Engineer: What surface does the binder cover?

Analyst: A mostly helical patch on the TssQ family T6SS-associated lipoprotein from Achromobacter insolitus. Every structure and binding effect here is a computer prediction, not a measurement.

Engineer: The target sequence is: SEVPKYSAGRYGEVIRGVATSDALATSSKAVRIEAYKLQAFSYCVSKYPQLCEDSFARILALDPTFELAPNEAGHPVWGPVFQRARAQATK

The starting nanobody, our first reference, is: DVQLVESGGGVVQPGGSLRLSCVASGYTSSIFLMGWYRQAPGKEREKVAHIYPPDFTDYADSAKGRFTISRDESKNTVYLQMNSLRPEDTAAYYCRASSGFRSRGYWGQGTLVTVSS

The predicted pose of the binder on its target:
């Protein structure tokens, strides 16, 4: 039988590292935003779209003007999720 | 702000069990990690266990096999089930929550656990 740990490989390590990092907890806003972006990407590609959206919402609460880079914004998985998060943040 | 209130500490004999609870109140939608830390007299505060979305867990070596972290989202509560307690587990136990809004997160005031015969 298939082992779930393959689906949690490198993306799972990003999720854990961002969630549990003491160094990140004391980092600048810009560093935290970059980490939360990587966490969002990891949740999205790991098939957790609501957690992905929540991670983007966290970024937007820190910086309401945040935009994905042009080469990131068109991604078929996290692009639409980011647009949903942005729409919720402007309500 | 988020407030964390621990309960369940007490005095127990070696080999015994305790269940700690941590209830989160206030604005909690941005919390993505909860966990338990402990600090024994004269020692640094150390991680015991973390739980983070969706329900992944992470344990200190000293806790593996004896302690279990869990949560009940409907009650905004995280638990630490502590079995096979030893005198070395004697410490103040603190609940922690992490969010993207505060770099250091939120801490409870702690609950005391004493393991002695």
């Amino acid at each position: 039988s298939e082992v779930p740990k393959y689906s949690a490989g490198r993306y799972g390590e990003v999720i854990r590292g961002v969630a549990t990092s003491d160094a990140l907890a004391t980092s600048s806003k810009a560093v935290r935003i970059e980490a939360y972006k990587l966490q969002a990407f990891s949740y999205c590609v790991s098939k957790y779209p609501q957690l992905c959206e929540d991670s983007f919402a966290r970024i937007l609460a820190l910086d309401p003007t945040f935009e994905l880079a042009p080469n990131e914004a068109g991604h078929p998985v996290w692009g639409p999720v980011f647009q949903r998060a942005r729409a919720q943040a402007t309500k | 702000d988020v407030q964390l209130v621990e309960s369940g500490g007490g005095v127990v004999q070696p080999g015994g069990s305790l269940r700690l609870s941590c209830v989160a109140s206030g604005y909690t939608s941005s919390i993505f990690l909860m966990g338990w830390y402990r600090q024994a007299p004269g020692k640094e505060r150390e991680k015991v266990a973390h739980i983070y979305p969706p329900d992944f867990t992470d344990y200190a070596d000293s806790a593996k096999g004896r302690f279990t972290i869990s949560r009940d989202e409907s009650k905004n509560t995280v638990y630490l089930q502590m079995n096979s307690l030893r005198p070395e587990d004697t410490a103040a136990y603190y609940c922690r929550a992490s969010s993207g809004f505060r770099s250091r997160g939120y801490w409870g005031q702690g609950t005391l656990v004493t393991v002695s015969s």

With each chain numbered sequentially, where does it touch?

Analyst: Mainly through CDR2, around target Ile15 to Thr20, Tyr43, Tyr48 and Leu51, with support from CDR1 and CDR3.

Engineer: Could Leu33Ile, Tyr52Phe and Asp58His in the binder boost binding?

Analyst: No, predicted binding falls sharply, and no reliable pose emerges. Leu33 touches target Thr20, Tyr52 covers target Ile15, Arg16, Ala19 and Thr20, and Asp58 pairs with target Arg16. Histidine probably forfeits that salt bridge, but the effects are inseparable.

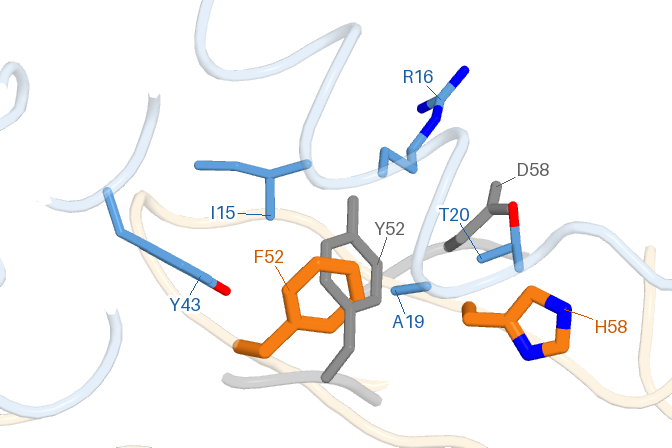
Tyr52Phe and Asp58His near target Arg16 and Thr20, with old side chains gray, new ones orange and target residues blue. Here and below, any dashes link polar atoms that lie close in one sampled model; only those that persist from model to model count as bonds in the text.

Engineer: Which direction does affinity move with Phe32His and Tyr52Phe?

Analyst: Downward, in the prediction, with placement uncertain. CDR1's Phe32 rests against target Ala19 and Arg58. A more polar ring there, or losing the binder's Tyr52 hydroxyl, may be responsible.

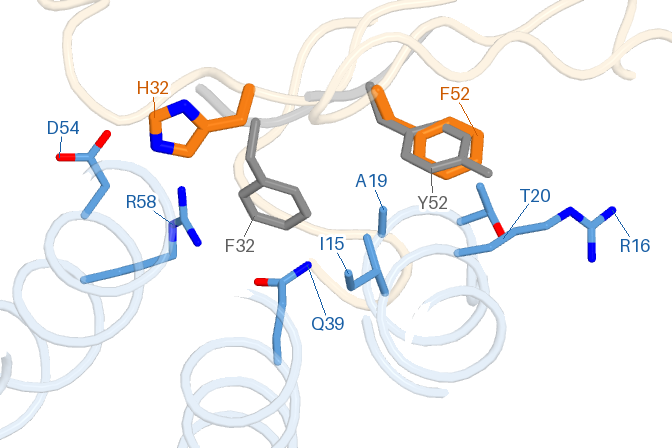
Phe32His and Tyr52Phe overlaid on the reference pose, near target Ala19 and Arg58.

Engineer: Is the Ser30Gln, Arg96Tyr, Phe101Trp design a better binder than the reference?

Analyst: No, it's predicted to be far poorer, without a dependable pose. Ser30 has no steady partner, Arg96 grazes target Asp22, and Phe101 touches target Ala61. Removing a positive charge near an aspartate could contribute.

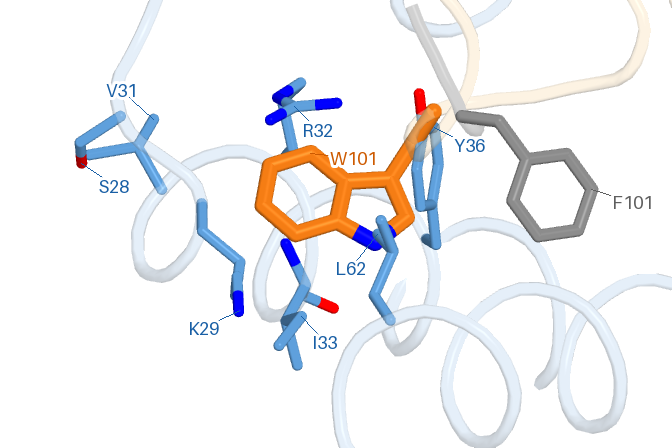
Phe101Trp overlaid on the reference pose, near target Arg32 and Tyr36.

Engineer: Should Ser99Ala with Ser103Arg count as a gain of binding?

Analyst: No, the modelled loss is large and the pose unresolved. In CDR3, Ser99 has no regular contact and Ser103 meets target Ala25, which does little to explain it.

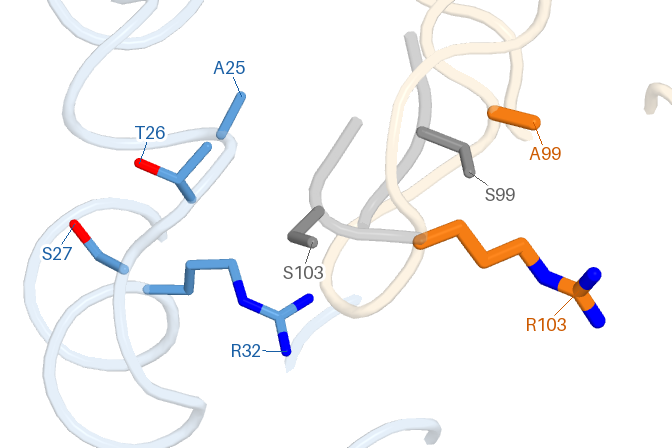
Ser99Ala and Ser103Arg overlaid on the reference pose, near target Ala25 and Arg32.

Engineer: Could Tyr52Trp, Pro54Glu and Ser99Asn strengthen binding?

Analyst: No, they likely weaken it greatly, leaving no trustworthy pose. Tryptophan may crowd Tyr52's site, while glutamate puts charge where Pro54 lies against target Tyr48 and Leu51. Ser99 has no steady contact to lose.

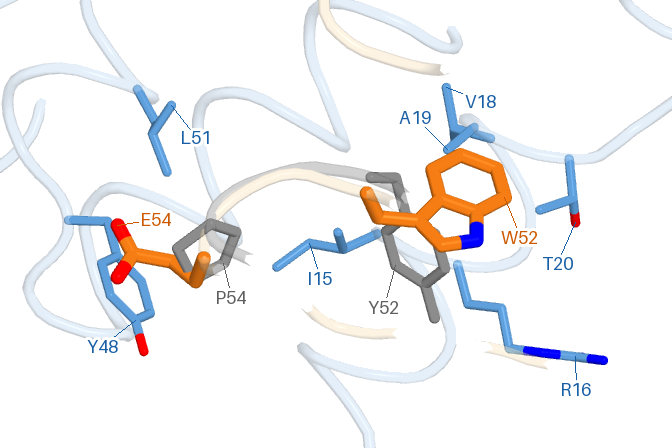
Tyr52Trp and Pro54Glu overlaid on the reference pose, near target Ala19, Tyr48 and Leu51.

Engineer: Where does affinity go with Phe32Gln, Arg96Ile and Phe101Trp?

Analyst: Steeply downward, as computed, with no settled placement. The design removes the ring beside target Ala19 and the charge near target Asp22, and enlarges the ring by target Ala61. Any could matter.

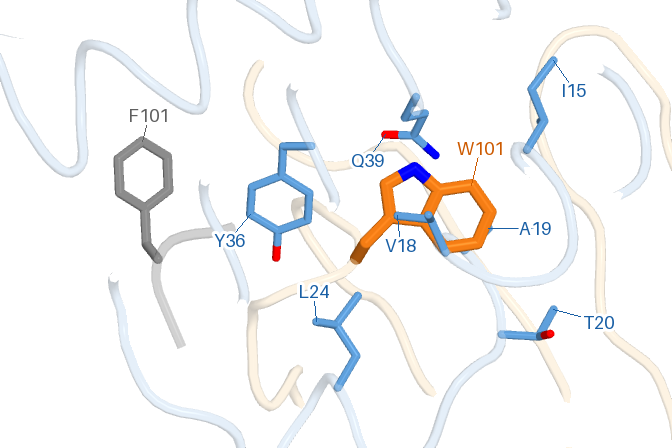
Phe101Trp overlaid on the reference pose, near target Leu24 and Tyr36.

Engineer: Do Pro53Leu and Arg102Trp make a better binder?

Analyst: No, a much poorer one is predicted, its pose uncertain. Pro53 touches target Leu51 and hydrogen-bonds through its backbone to target Tyr43, so leucine may disturb that fit. Arg102 lacks a stable partner.

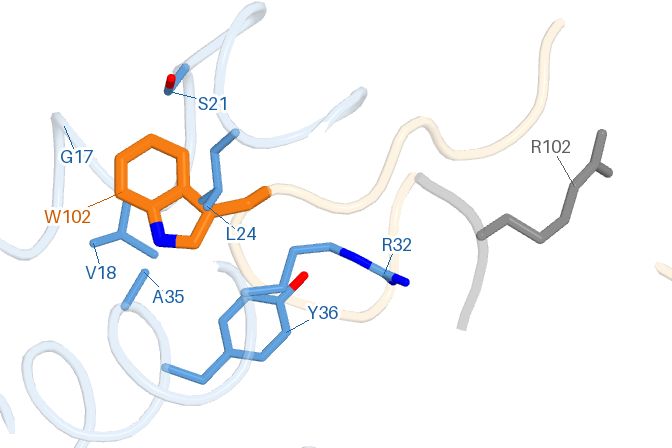
Arg102Trp overlaid on the reference pose, near target Leu24, Arg32 and Tyr36.

Engineer: Is Phe32Leu with Leu33Ile a gain-of-binding design?

Analyst: No, it loses heavily in the prediction and finds no convincing pose. Both positions stay hydrophobic, suggesting that shape matters against target Ala19 and Thr20.

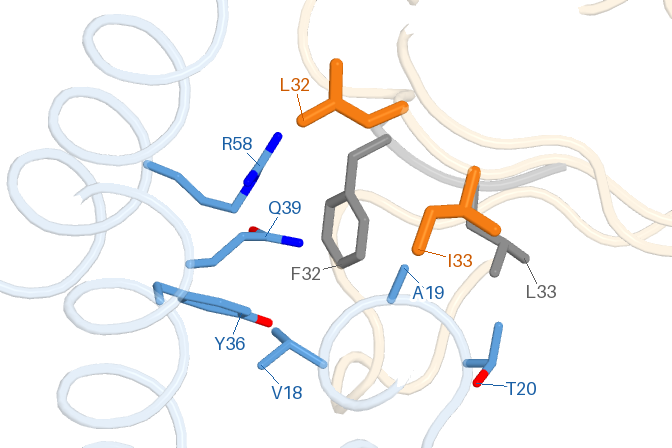
Phe32Leu and Leu33Ile overlaid on the reference pose, near target Ala19, Thr20 and Arg58.

Engineer: Could Ser98Arg and Phe101Ala boost binding?

Analyst: Yes, they likely boost it greatly, and this becomes the reference. Ser98 has no steady contact, whereas Arg98 hydrogen-bonds to the backbone of target Ala19 and Ser21 and touches target Ala25. Ala101 gives up target Ala61, while binder Arg104 gains target Thr26. Arginine's reach plausibly helps, though neither mutation appears alone.

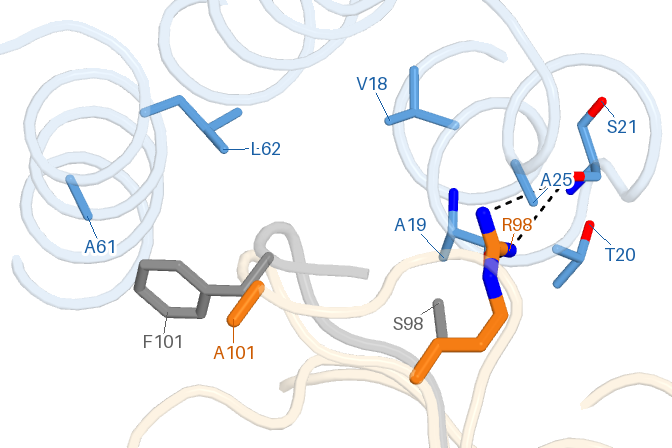
Ser98Arg and Phe101Ala near target Ala19, Ser21, Ala25 and Ala61.

Engineer: Which way does affinity move with Ser30Arg, Tyr52His and Phe56Tyr?

Analyst: Far downward, by prediction, with no reliable pose. Ser30 brushes target Arg58, which could repel another arginine. Histidine shrinks the central Tyr52 ring, and tyrosine adds polarity where Phe56 meets target Ile15.

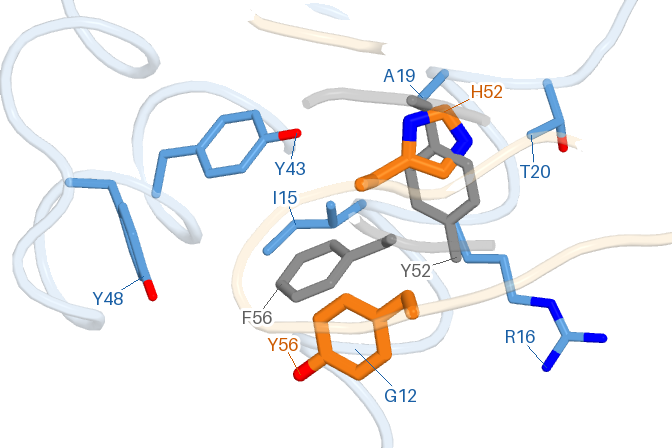
Tyr52His and Phe56Tyr near target Ile15, Arg16 and Thr20.

Engineer: Does Pro53Leu with Asp58Leu outdo the reference?

Analyst: No, it's expected to bind far worse, and its placement is unclear. Asp58 now only skims target Thr20, so suspicion falls on replacing Pro53 beside target Tyr43, without proof.

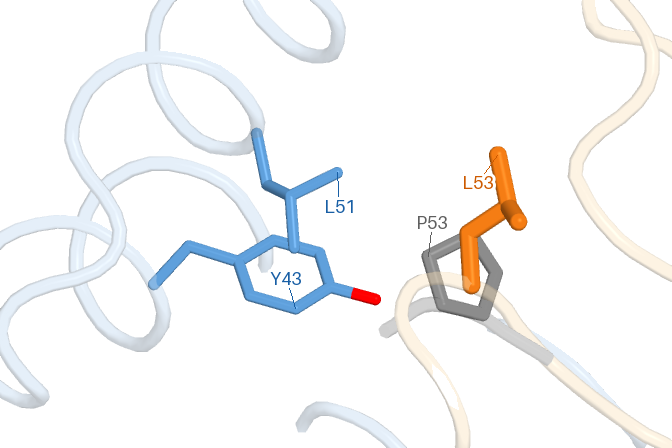
Pro53Leu overlaid on the reference pose, near target Tyr43 and Leu51.

Engineer: Should Phe32Tyr with Arg102Glu be considered a gain?

Analyst: Yes, it gains predicted binding and becomes the reference. Tyr32 keeps target Ala19 and Arg58 and turns its packing with target Tyr36 into a hydrogen bond. Position 102 stays without a partner. Binder Ser30 and Gly100 gain hydrogen bonds to target Arg58, while binder Arg104 loses target Thr26. The credit can't be divided.

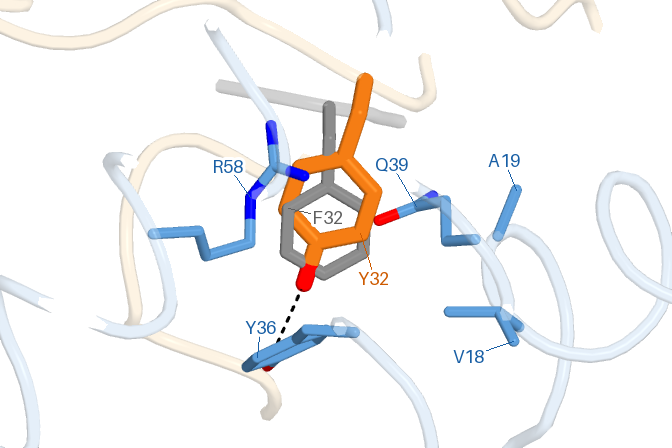
Phe32Tyr near target Ala19, Tyr36 and Arg58.

Engineer: Could Phe56Met, Ser103Thr and Arg104Trp improve binding?

Analyst: No, they likely reduce it. Thr103 touches target Arg32 but loses serine's packing on target Leu24 and Ala25 and its hydrogen bond to that alanine's backbone. Met56 and Trp104 drop faint contacts with target Ile15 and Ala25, respectively.

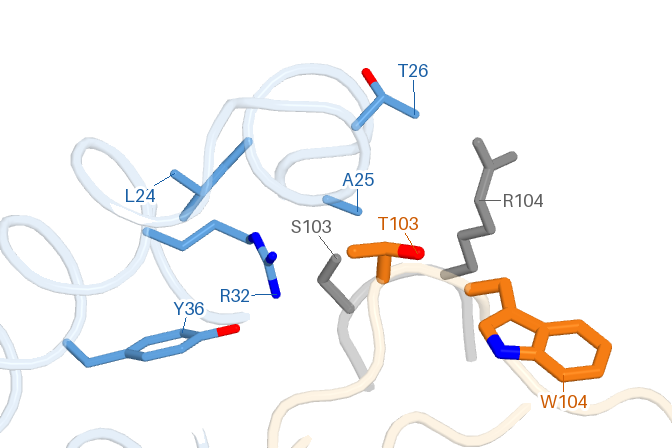
Ser103Thr and Arg104Trp near target Leu24, Ala25 and Arg32.

Engineer: Where do Pro53Ala and Ser103Thr take affinity?

Analyst: Nowhere; it's predicted to stay about level, so the reference stands. Ala53 trades target Tyr43 and Leu51 for target Tyr48, while binder Tyr52's backbone takes over the bond to Tyr43. Thr103 keeps the bond to target Ala25 here, so threonine needn't break it. Some packing on target Thr20 disappears, perhaps offsetting the gains.

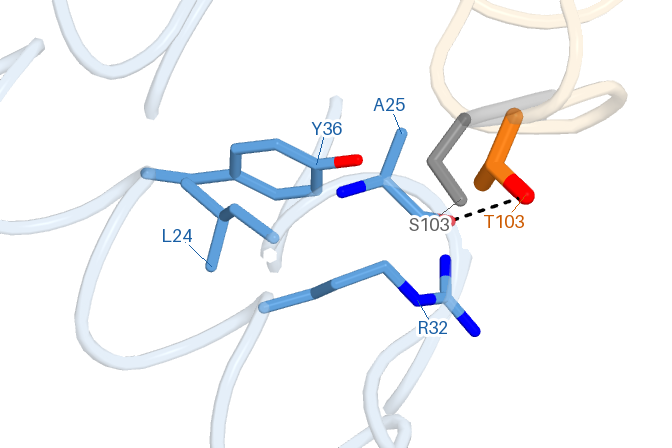
Ser103Thr near target Leu24, Ala25 and Arg32.

Engineer: Is the Tyr32Phe, Arg98Glu design the better binder?

Analyst: No, it's computed to be far poorer, with no dependable pose. Phe32 lacks the hydroxyl for target Tyr36, but earlier references manage without it. Charge reversal is the likelier cause, since the reference's Arg98 bonds to the target backbone and forms a salt bridge with target Asp22.

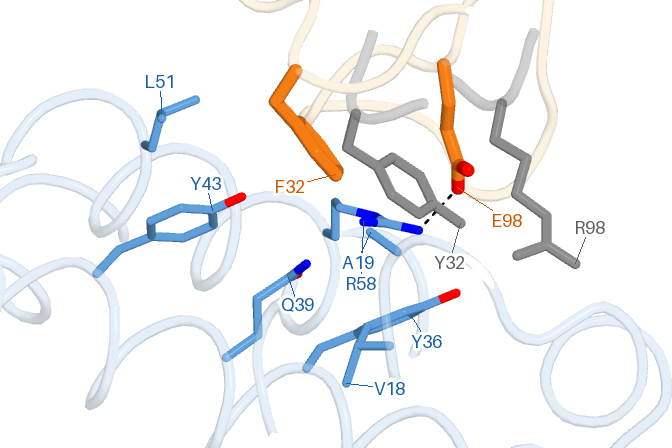
Tyr32Phe and Arg98Glu, with target Ala19, Tyr36 and Arg58.

Engineer: Do Tyr32Phe, Gly100Asp and Ser103Arg count as a gain?

Analyst: Yes, predicted binding improves, making this the reference. Asp100 replaces glycine's backbone bond to target Arg58 with a salt bridge, plausibly outweighing the hydrogen bonds lost at binder positions 30, 32 and 101. Arg103 keeps the bond to target Ala25 and lies against target Arg32 despite their like charges. Its earlier showing with Ser99Ala suggests that context matters.

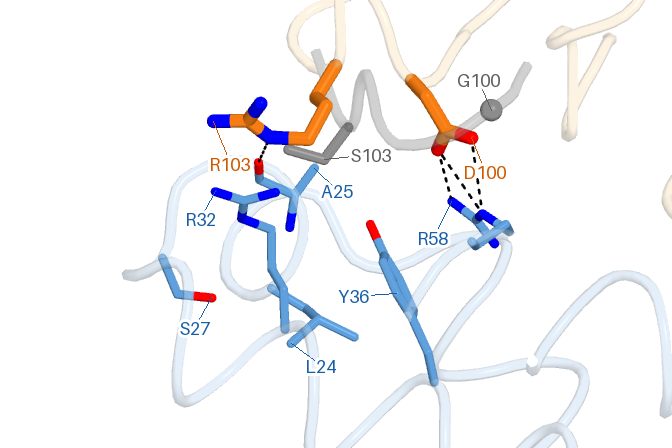
Gly100Asp and Ser103Arg near target Ala25, Arg32 and Arg58.

Engineer: Could Arg96Gln and Gly105Asp boost binding?

Analyst: No, they likely reduce it sharply. Arg96 forms a salt bridge with target Asp22, whereas Gln96 holds no steady contact, and position 105 has none either way. Binder Arg103 gains backbone partners in target Thr26 and Ser27, but these apparently can't offset the lost charge pair.

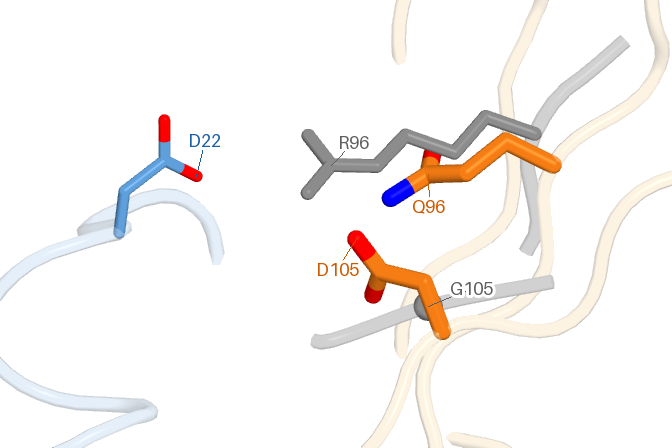
Arg96Gln and Gly105Asp, with target Asp22.

Engineer: Which design is best overall?

Analyst: The one carrying Ser98Arg, Gly100Asp, Phe101Ala, Arg102Glu and Ser103Arg, with Phe32 restored. It is predicted to bind far better than the start, with a confidently modelled interface: DVQLVESGGGVVQPGGSLRLSCVASGYTSSIFLMGWYRQAPGKEREKVAHIYPPDFTDYADSAKGRFTISRDESKNTVYLQMNSLRPEDTAAYYCRARSDAERRGYWGQGTLVTVSS

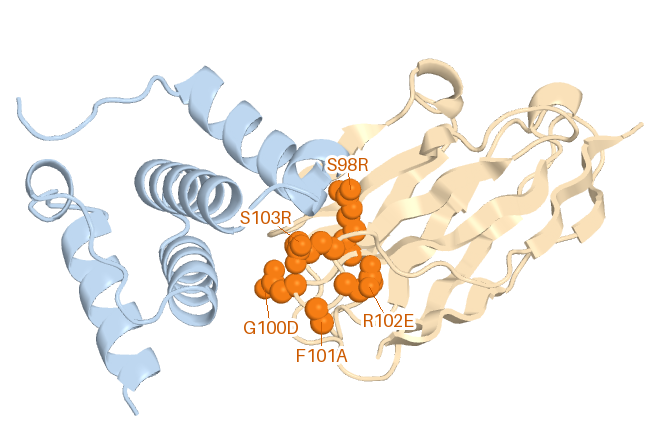
The final complex, with the target pale blue, the binder pale orange and side chains differing from the start as orange spheres.

Engineer: What does this target want from a binder?

Analyst: The predictions favor a largely hydrophobic core: phenylalanine or tyrosine at binder position 32, Leu33 and Tyr52 over target Ala19 and Thr20, and Pro53, Pro54 and Phe56 along target Tyr43, Tyr48, Leu51 and Ile15. In CDR3, they favor arginines at 96 and 98 for target Asp22, aspartate at 100 for target Arg58, and a hydrogen-bond donor at 103 for target Ala25's backbone.

They disfavor designs that replace binder Tyr52, put leucine at 53 or remove either arginine facing target Asp22. Because the mutations come in groups, each single-position preference remains an inference.